A tryptophan on a helix, with acidic residues nearby, was the landmark of this site on a DUF2489 domain-containing protein. The binder was a nanobody, and residues are numbered sequentially along each chain. Every complex described here was modeled, so structures and binding outcomes alike are predictions rather than measurements.

Target sequence: MKMRHKEYIEKQRKRAANVAIGMLDGSIHYLEGAIELSSLRFEVGLPEDDKDFLAFTGVASEVDHLPIGAPRQYWSQEALYRHEPEIQQSIRWAKKISLSECKSIVARFNA

Starting nanobody: QVQLVESGGALVQPGGSLRLSCAASGFTFSSTSLRWYRQAPGKEREWVAGIYDYGGDKSYEDSVEGRFTISRDDARNTVYLQMNSLKPEDTAVYYCAAKQFTSSGRTYKYWGQGTQVTVSS

Predicted starting complex, target first:
Amino acid sequence: MKMRHKEYIEKQRKRAANVAIGMLDGSIHYLEGAIELSSLRFEVGLPEDDKDFLAFTGVASEVDHLPIGAPRQYWSQEALYRHEPEIQQSIRWAKKISLSECKSIVARFNA
Amino acid sequence: QVQLVESGGALVQPGGSLRLSCAASGFTFSSTSLRWYRQAPGKEREWVAGIYDYGGDKSYEDSVEGRFTISRDDARNTVYLQMNSLKPEDTAVYYCAAKQFTSSGRTYKYWGQGTQVTVSS
């Protein structure tokens, strides 16, 4: 079954809102959520330079060398341990610079 | 062409200080985050310190926090690592790395070739 373009965009906007809500309440790992919001940037029917989604593309770029989410299963325990300090600092930084954009996505798309 | 060149590595005694520099050519530090890594003989490369593009926050690996300071001089396209209270376990080749993020969503990554730091009596 082929979904209409408008319905696809509405589905992606709802997904973005749900991810952002989980990032705010702690049910979704902040950096995993940021990576997912970055992947949704072109799926939500907004200009390429939308500041809310660009913020998460920036976060995803900063952390793309770190084992976050599913890729962790391919890393040795020693490698995960060595990268954990940078991961923890990156979470703190990411929240500092993107929390308002996270709330904006919720306000824009949580119907 | 884009280059990162580290300098300032030396042999120093325990408790000493050293300042590493990493100069960029071929790009400016606009929209760029900067990191220092180190690799001791026989070990994997490990993250030491970073300075983020947006916000300018600095971050450090636990064993160097309070002893090392990362800084940047955008007018000179240079990042520094001030290393104080040096210990033998700080002996390594130190690498600087840059990530440049553009408004189009592209990321460019650059590495230097390294500078040797040796802490020994």

That tryptophan, target W93, lay against the nanobody's CDR2, while CDR1 and CDR3 faced the target stretch around E62. The starting nanobody served as the first baseline.

The first design made the CDR2 substitution D57→Y. The aspartate had rested against target W93 and formed a salt bridge with target K96. The predicted effect was large and negative. No reliable pose emerged, but a tyrosine would give up the charge pairing and might crowd the tryptophan.

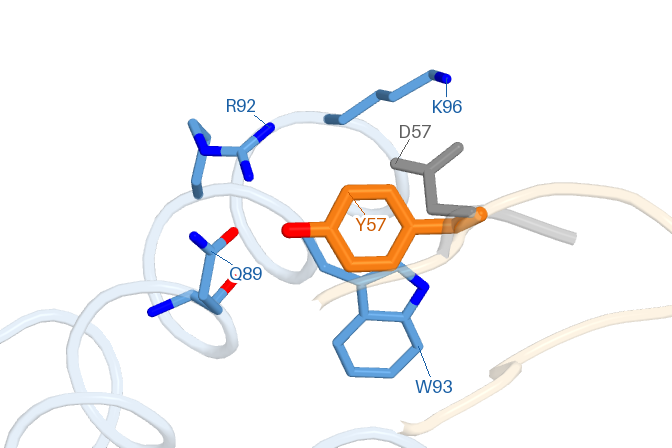
D57→Y on the baseline pose, with the old side chain gray, the new one orange and target Q89, R92, W93 and K96 blue. Throughout, dashed lines are the polar contacts of just the one model drawn; the text follows the consensus of the predictions, so the two can differ.

Next came R35→Y/F101→S. In CDR1, R35 had formed salt bridges with target E62 and E86 and touched H65; in CDR3, F101 had lain against target T57, G58 and S61. This design was expected to be a much weaker binder. It could not be placed with confidence, and lost charge, lost packing or both could have been responsible.

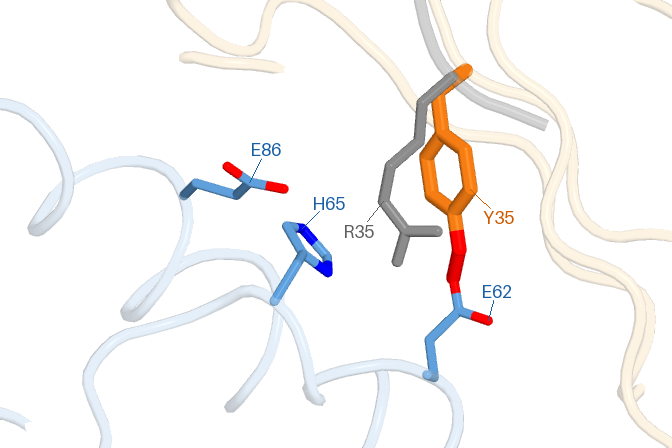
R35→Y with target E62, H65 and E86.

R35→F/S59→Q replaced the same glutamate-bridging arginine, along with a CDR2 serine that had touched target Q89. The predicted effect was strongly negative, and the pose was uncertain. Phenylalanine offers nothing to balance two carboxylates, a plausible cause, although the longer glutamine may also have contributed.

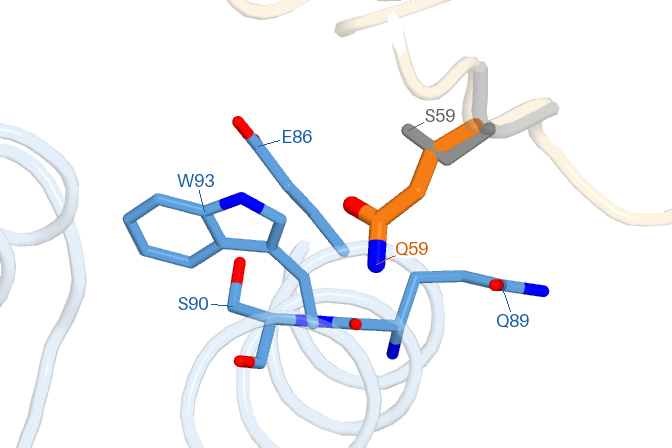
S59→Q on the baseline pose, with target E86, Q89, S90 and W93.

Y54→I changed a CDR2 tyrosine that had packed against target I97 while its backbone hydrogen-bonded to target W93. The design was expected to be a much stronger binder and became the baseline. Isoleucine kept both interactions, so the contacts alone did not explain the gain. Perhaps a compact, branched side chain fitted beside target I97 more comfortably than a large ring.

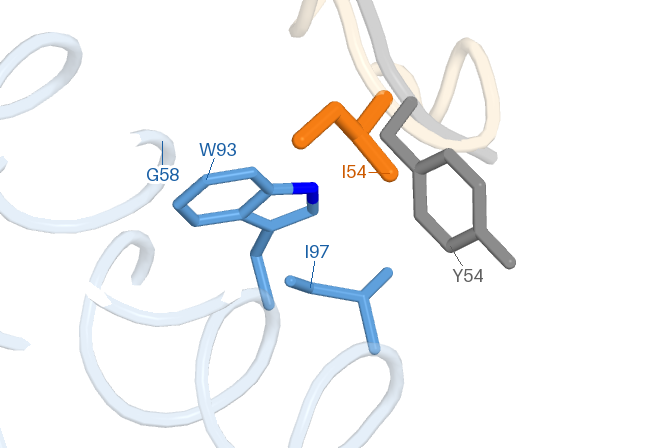
Y54→I with target G58, W93 and I97.

I54→L/T107→Y exchanged that isoleucine beside target I97 for its isomer and replaced a CDR3 threonine that now hydrogen-bonded to target D64. A much weaker binder was expected, with no dependable pose. Tyrosine may have been too bulky for the threonine's place, but its effect could not be separated from leucine's.

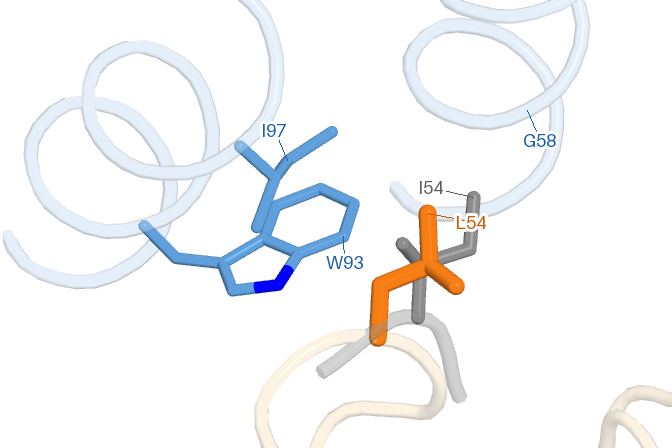
I54→L with target G58, W93 and I97.

In S33→R/S103→D, the CDR1 serine had hydrogen-bonded to target E62, whereas the CDR3 serine had no lasting target contact. The predicted effect was strongly negative, and the complex was poorly defined. Arginine can pair with glutamate, but binder R35 and K99 already engaged this one, so another long cation may not have fitted. The added aspartate could also have been unwelcome near an acidic surface.

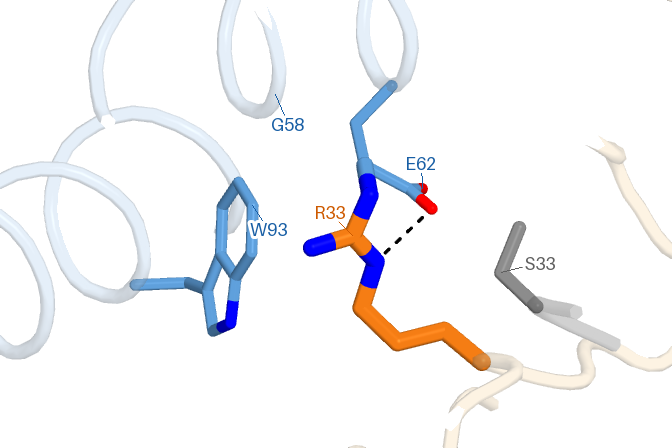
S33→R with target G58, E62 and W93.

R35→L/K109→R altered two sources of salt bridges: R35 had paired with target E62 and E86, and CDR3 K109 with target D64. This was expected to be a far weaker binder, and modeling gave no trustworthy placement. Since position 109 stayed positive, the charge lost at 35 seemed the likelier cause.

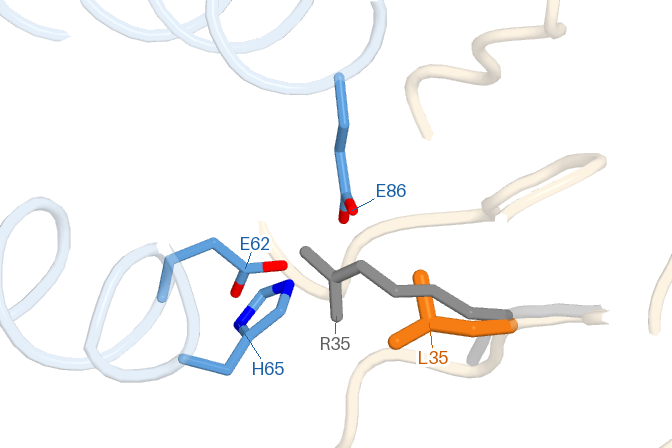
R35→L on the baseline pose, with target E62, H65 and E86.

Another design carried Y52→S/K99→S. In CDR2, Y52 had packed against target E62, S90 and W93 and hydrogen-bonded to S90. In CDR3, K99 had paired with target D64 and hydrogen-bonded to target H65 and the backbone of S61 and E62. The predicted effect was large and negative. The pose was unresolved, but serine was probably too short to reach either set of partners.

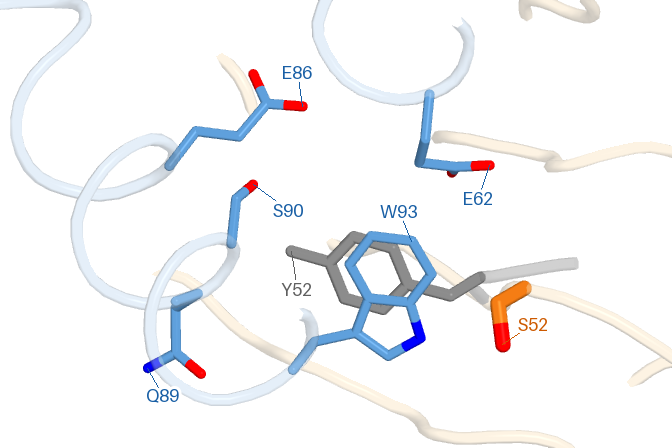
Y52→S on the baseline pose, with target E62, E86, Q89, S90 and W93.

R35→D/F101→K changed the arginine between target E62 and E86 and the phenylalanine now resting on target S61 and E62. The result was expected to be a much weaker binder. The nanobody adopted a different pose, in which neither new residue kept steady contact with the target. An aspartate facing two glutamates would plausibly be repelled, and losing the ring may have added to the cost.

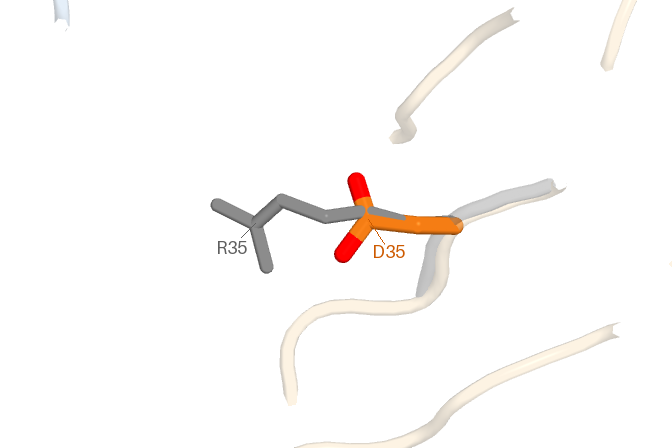
R35→D with the baseline binder laid onto the variant's pose and no target residues drawn.

Y52→R/D57→N replaced two CDR2 neighbors of target W93, which had also bonded to target S90 and K96, respectively. The predicted effect was strongly negative, with no convincing pose. The pair removed an aromatic ring and a salt bridge, and may have left the loop too positive to sit near target K96.

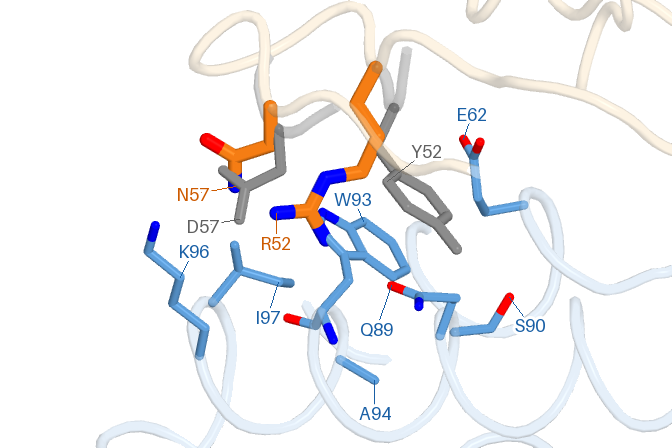
Y52→R/D57→N on the baseline pose, with target E62, Q89, S90, W93, A94, K96 and I97.

I54→L/K99→N involved the isoleucine against target I97 and the lysine that had linked target S61, E62, D64 and H65. A much weaker binder was expected. The pose shifted, and L54 still touched target I97 but lost the backbone bond to W93. N99 hydrogen-bonded to target S61 and E62 without engaging D64 or H65. New contacts elsewhere, including a salt bridge from framework E46 to target R82, apparently did not compensate.

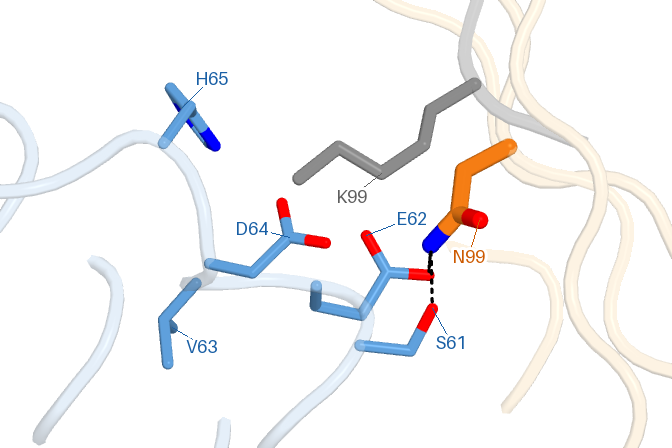
K99→N with target S61, E62, V63, D64 and H65.

D57→S/Q100→E changed the partner of target W93 and K96, plus a CDR3 glutamine with no regular target contact. The predicted effect was large and negative. S57 only grazed those two residues, E100 found no steady partner, and binder Y52 lost its packing and hydrogen bonds with target S90. This suggested that D57 helped position CDR2 as a whole, although the new charge at 100 could also have mattered.

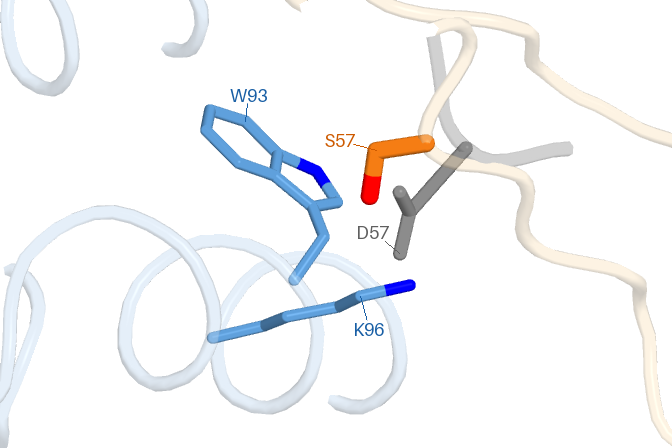
D57→S with target W93 and K96.

In D53→A/T107→S, the CDR2 aspartate had just brushed target E62, and the threonine had hydrogen-bonded to target D64. This design was expected to be a stronger binder, and both substitutions entered the baseline. A53 and S107 made the same contacts as their predecessors, leaving the gain unexplained. One possibility was that removing a negative charge eased repulsion from target E62.

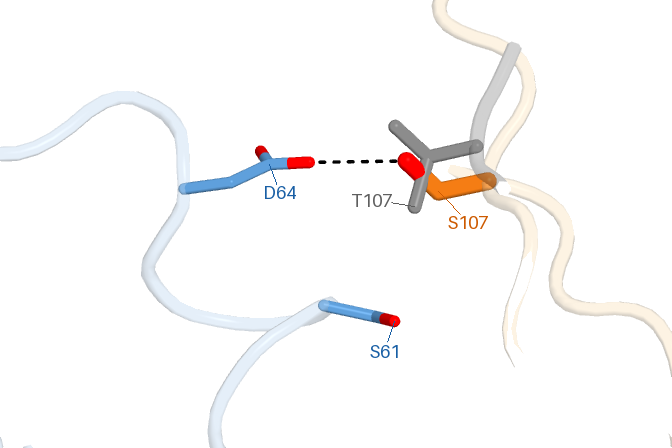
T107→S with target S61 and D64.

T32→S/K109→L replaced a CDR1 threonine that had no consistent target contact and the lysine at 109 that had paired with target D64. The predicted effect was positive, and both were carried forward. S32 stayed out of steady contact, while L109 traded the salt bridge for packing against target H65. Binder R35 gained hydrogen bonds to target H65 and the E62 backbone, though framework K43 came near the similarly charged target R82. With binder K99 still serving target D64, a nonpolar contact may have been worth more than another ion pair.

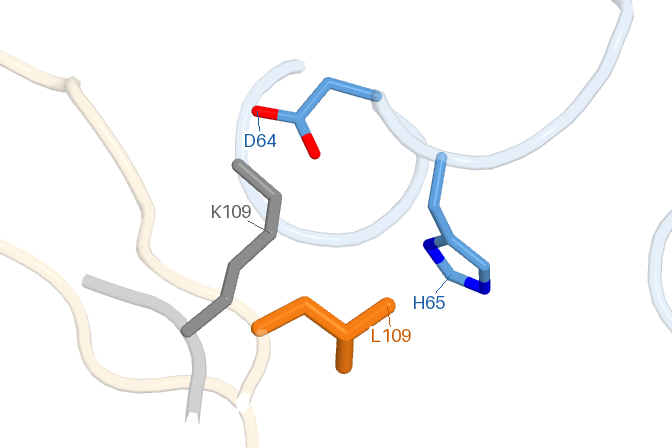
K109→L with target D64 and H65.

S33→P/Y52→L changed the serine bonded to target E62 and the tyrosine lying among target E62, S90 and W93. The design was expected to be a far weaker binder and could not be positioned reliably. Both hydroxyl groups were gone, and proline may also have distorted CDR1.

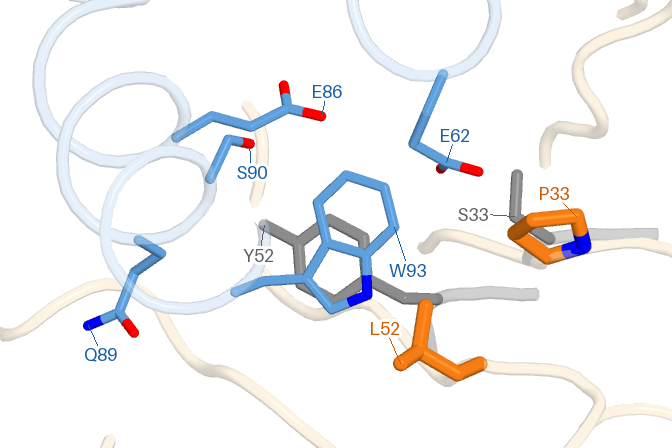
S33→P/Y52→L on the baseline pose, with target E62, E86, Q89, S90 and W93.

Y52→F/I54→L altered the tyrosine bonded to target S90 and the isoleucine now touching target G58 and I97. The predicted effect was negative. F52 preserved the packing but not the hydrogen bonds, and L54 lay against target W93 and I97 while leaving G58. Binder S107 gained a bond to the target S61 backbone, and binder R35 lost its bond to target H65. The missing hydroxyl, the altered branching or both could have accounted for the decline.

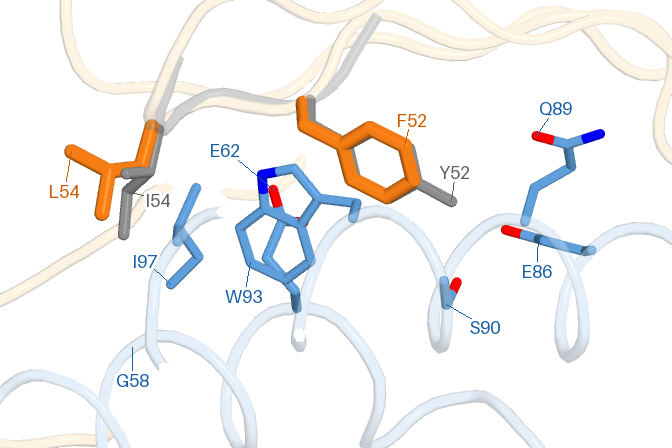
Y52→F/I54→L with target G58, E62, E86, Q89, S90, W93 and I97.

The best design overall carried T32→S/D53→A/Y54→I/T107→S/K109→L. It was expected to be a much stronger binder than the starting nanobody, and its interface was modeled with confidence.

Final sequence: QVQLVESGGALVQPGGSLRLSCAASGFTFSSSSLRWYRQAPGKEREWVAGIYAIGGDKSYEDSVEGRFTISRDDARNTVYLQMNSLKPEDTAVYYCAAKQFTSSGRSYLYWGQGTQVTVSS

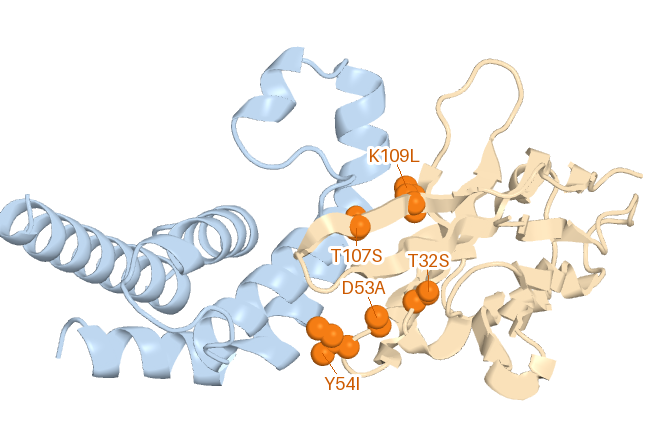
The final complex, with the target pale blue, the binder pale orange and side chains that differ from the start as orange spheres.

Against the target's acidic patch, the predictions favored two long, positive binder side chains: arginine at 35 for target E62 and E86, and lysine at 99 for target D64 and the neighboring backbone. Around them, the preferred design had small hydrogen-bonding serines at 33 and 107, phenylalanine at 101 against target S61 and E62, leucine at 109 against target H65, and a neutral alanine at 53.

Around target W93, they favored binder tyrosine at 52 for packing and bonding to target S90, isoleucine at 54 against target I97, and aspartate at 57 for target K96. Only positions 54 and 57 were varied alone, so the other preferences rest on paired substitutions. With that caution, the predictions argued against removing the charge at 35, 57 or 99, replacing the tyrosine at 52, using leucine at 54, putting proline at 33, or adding bulk at 33 or 107.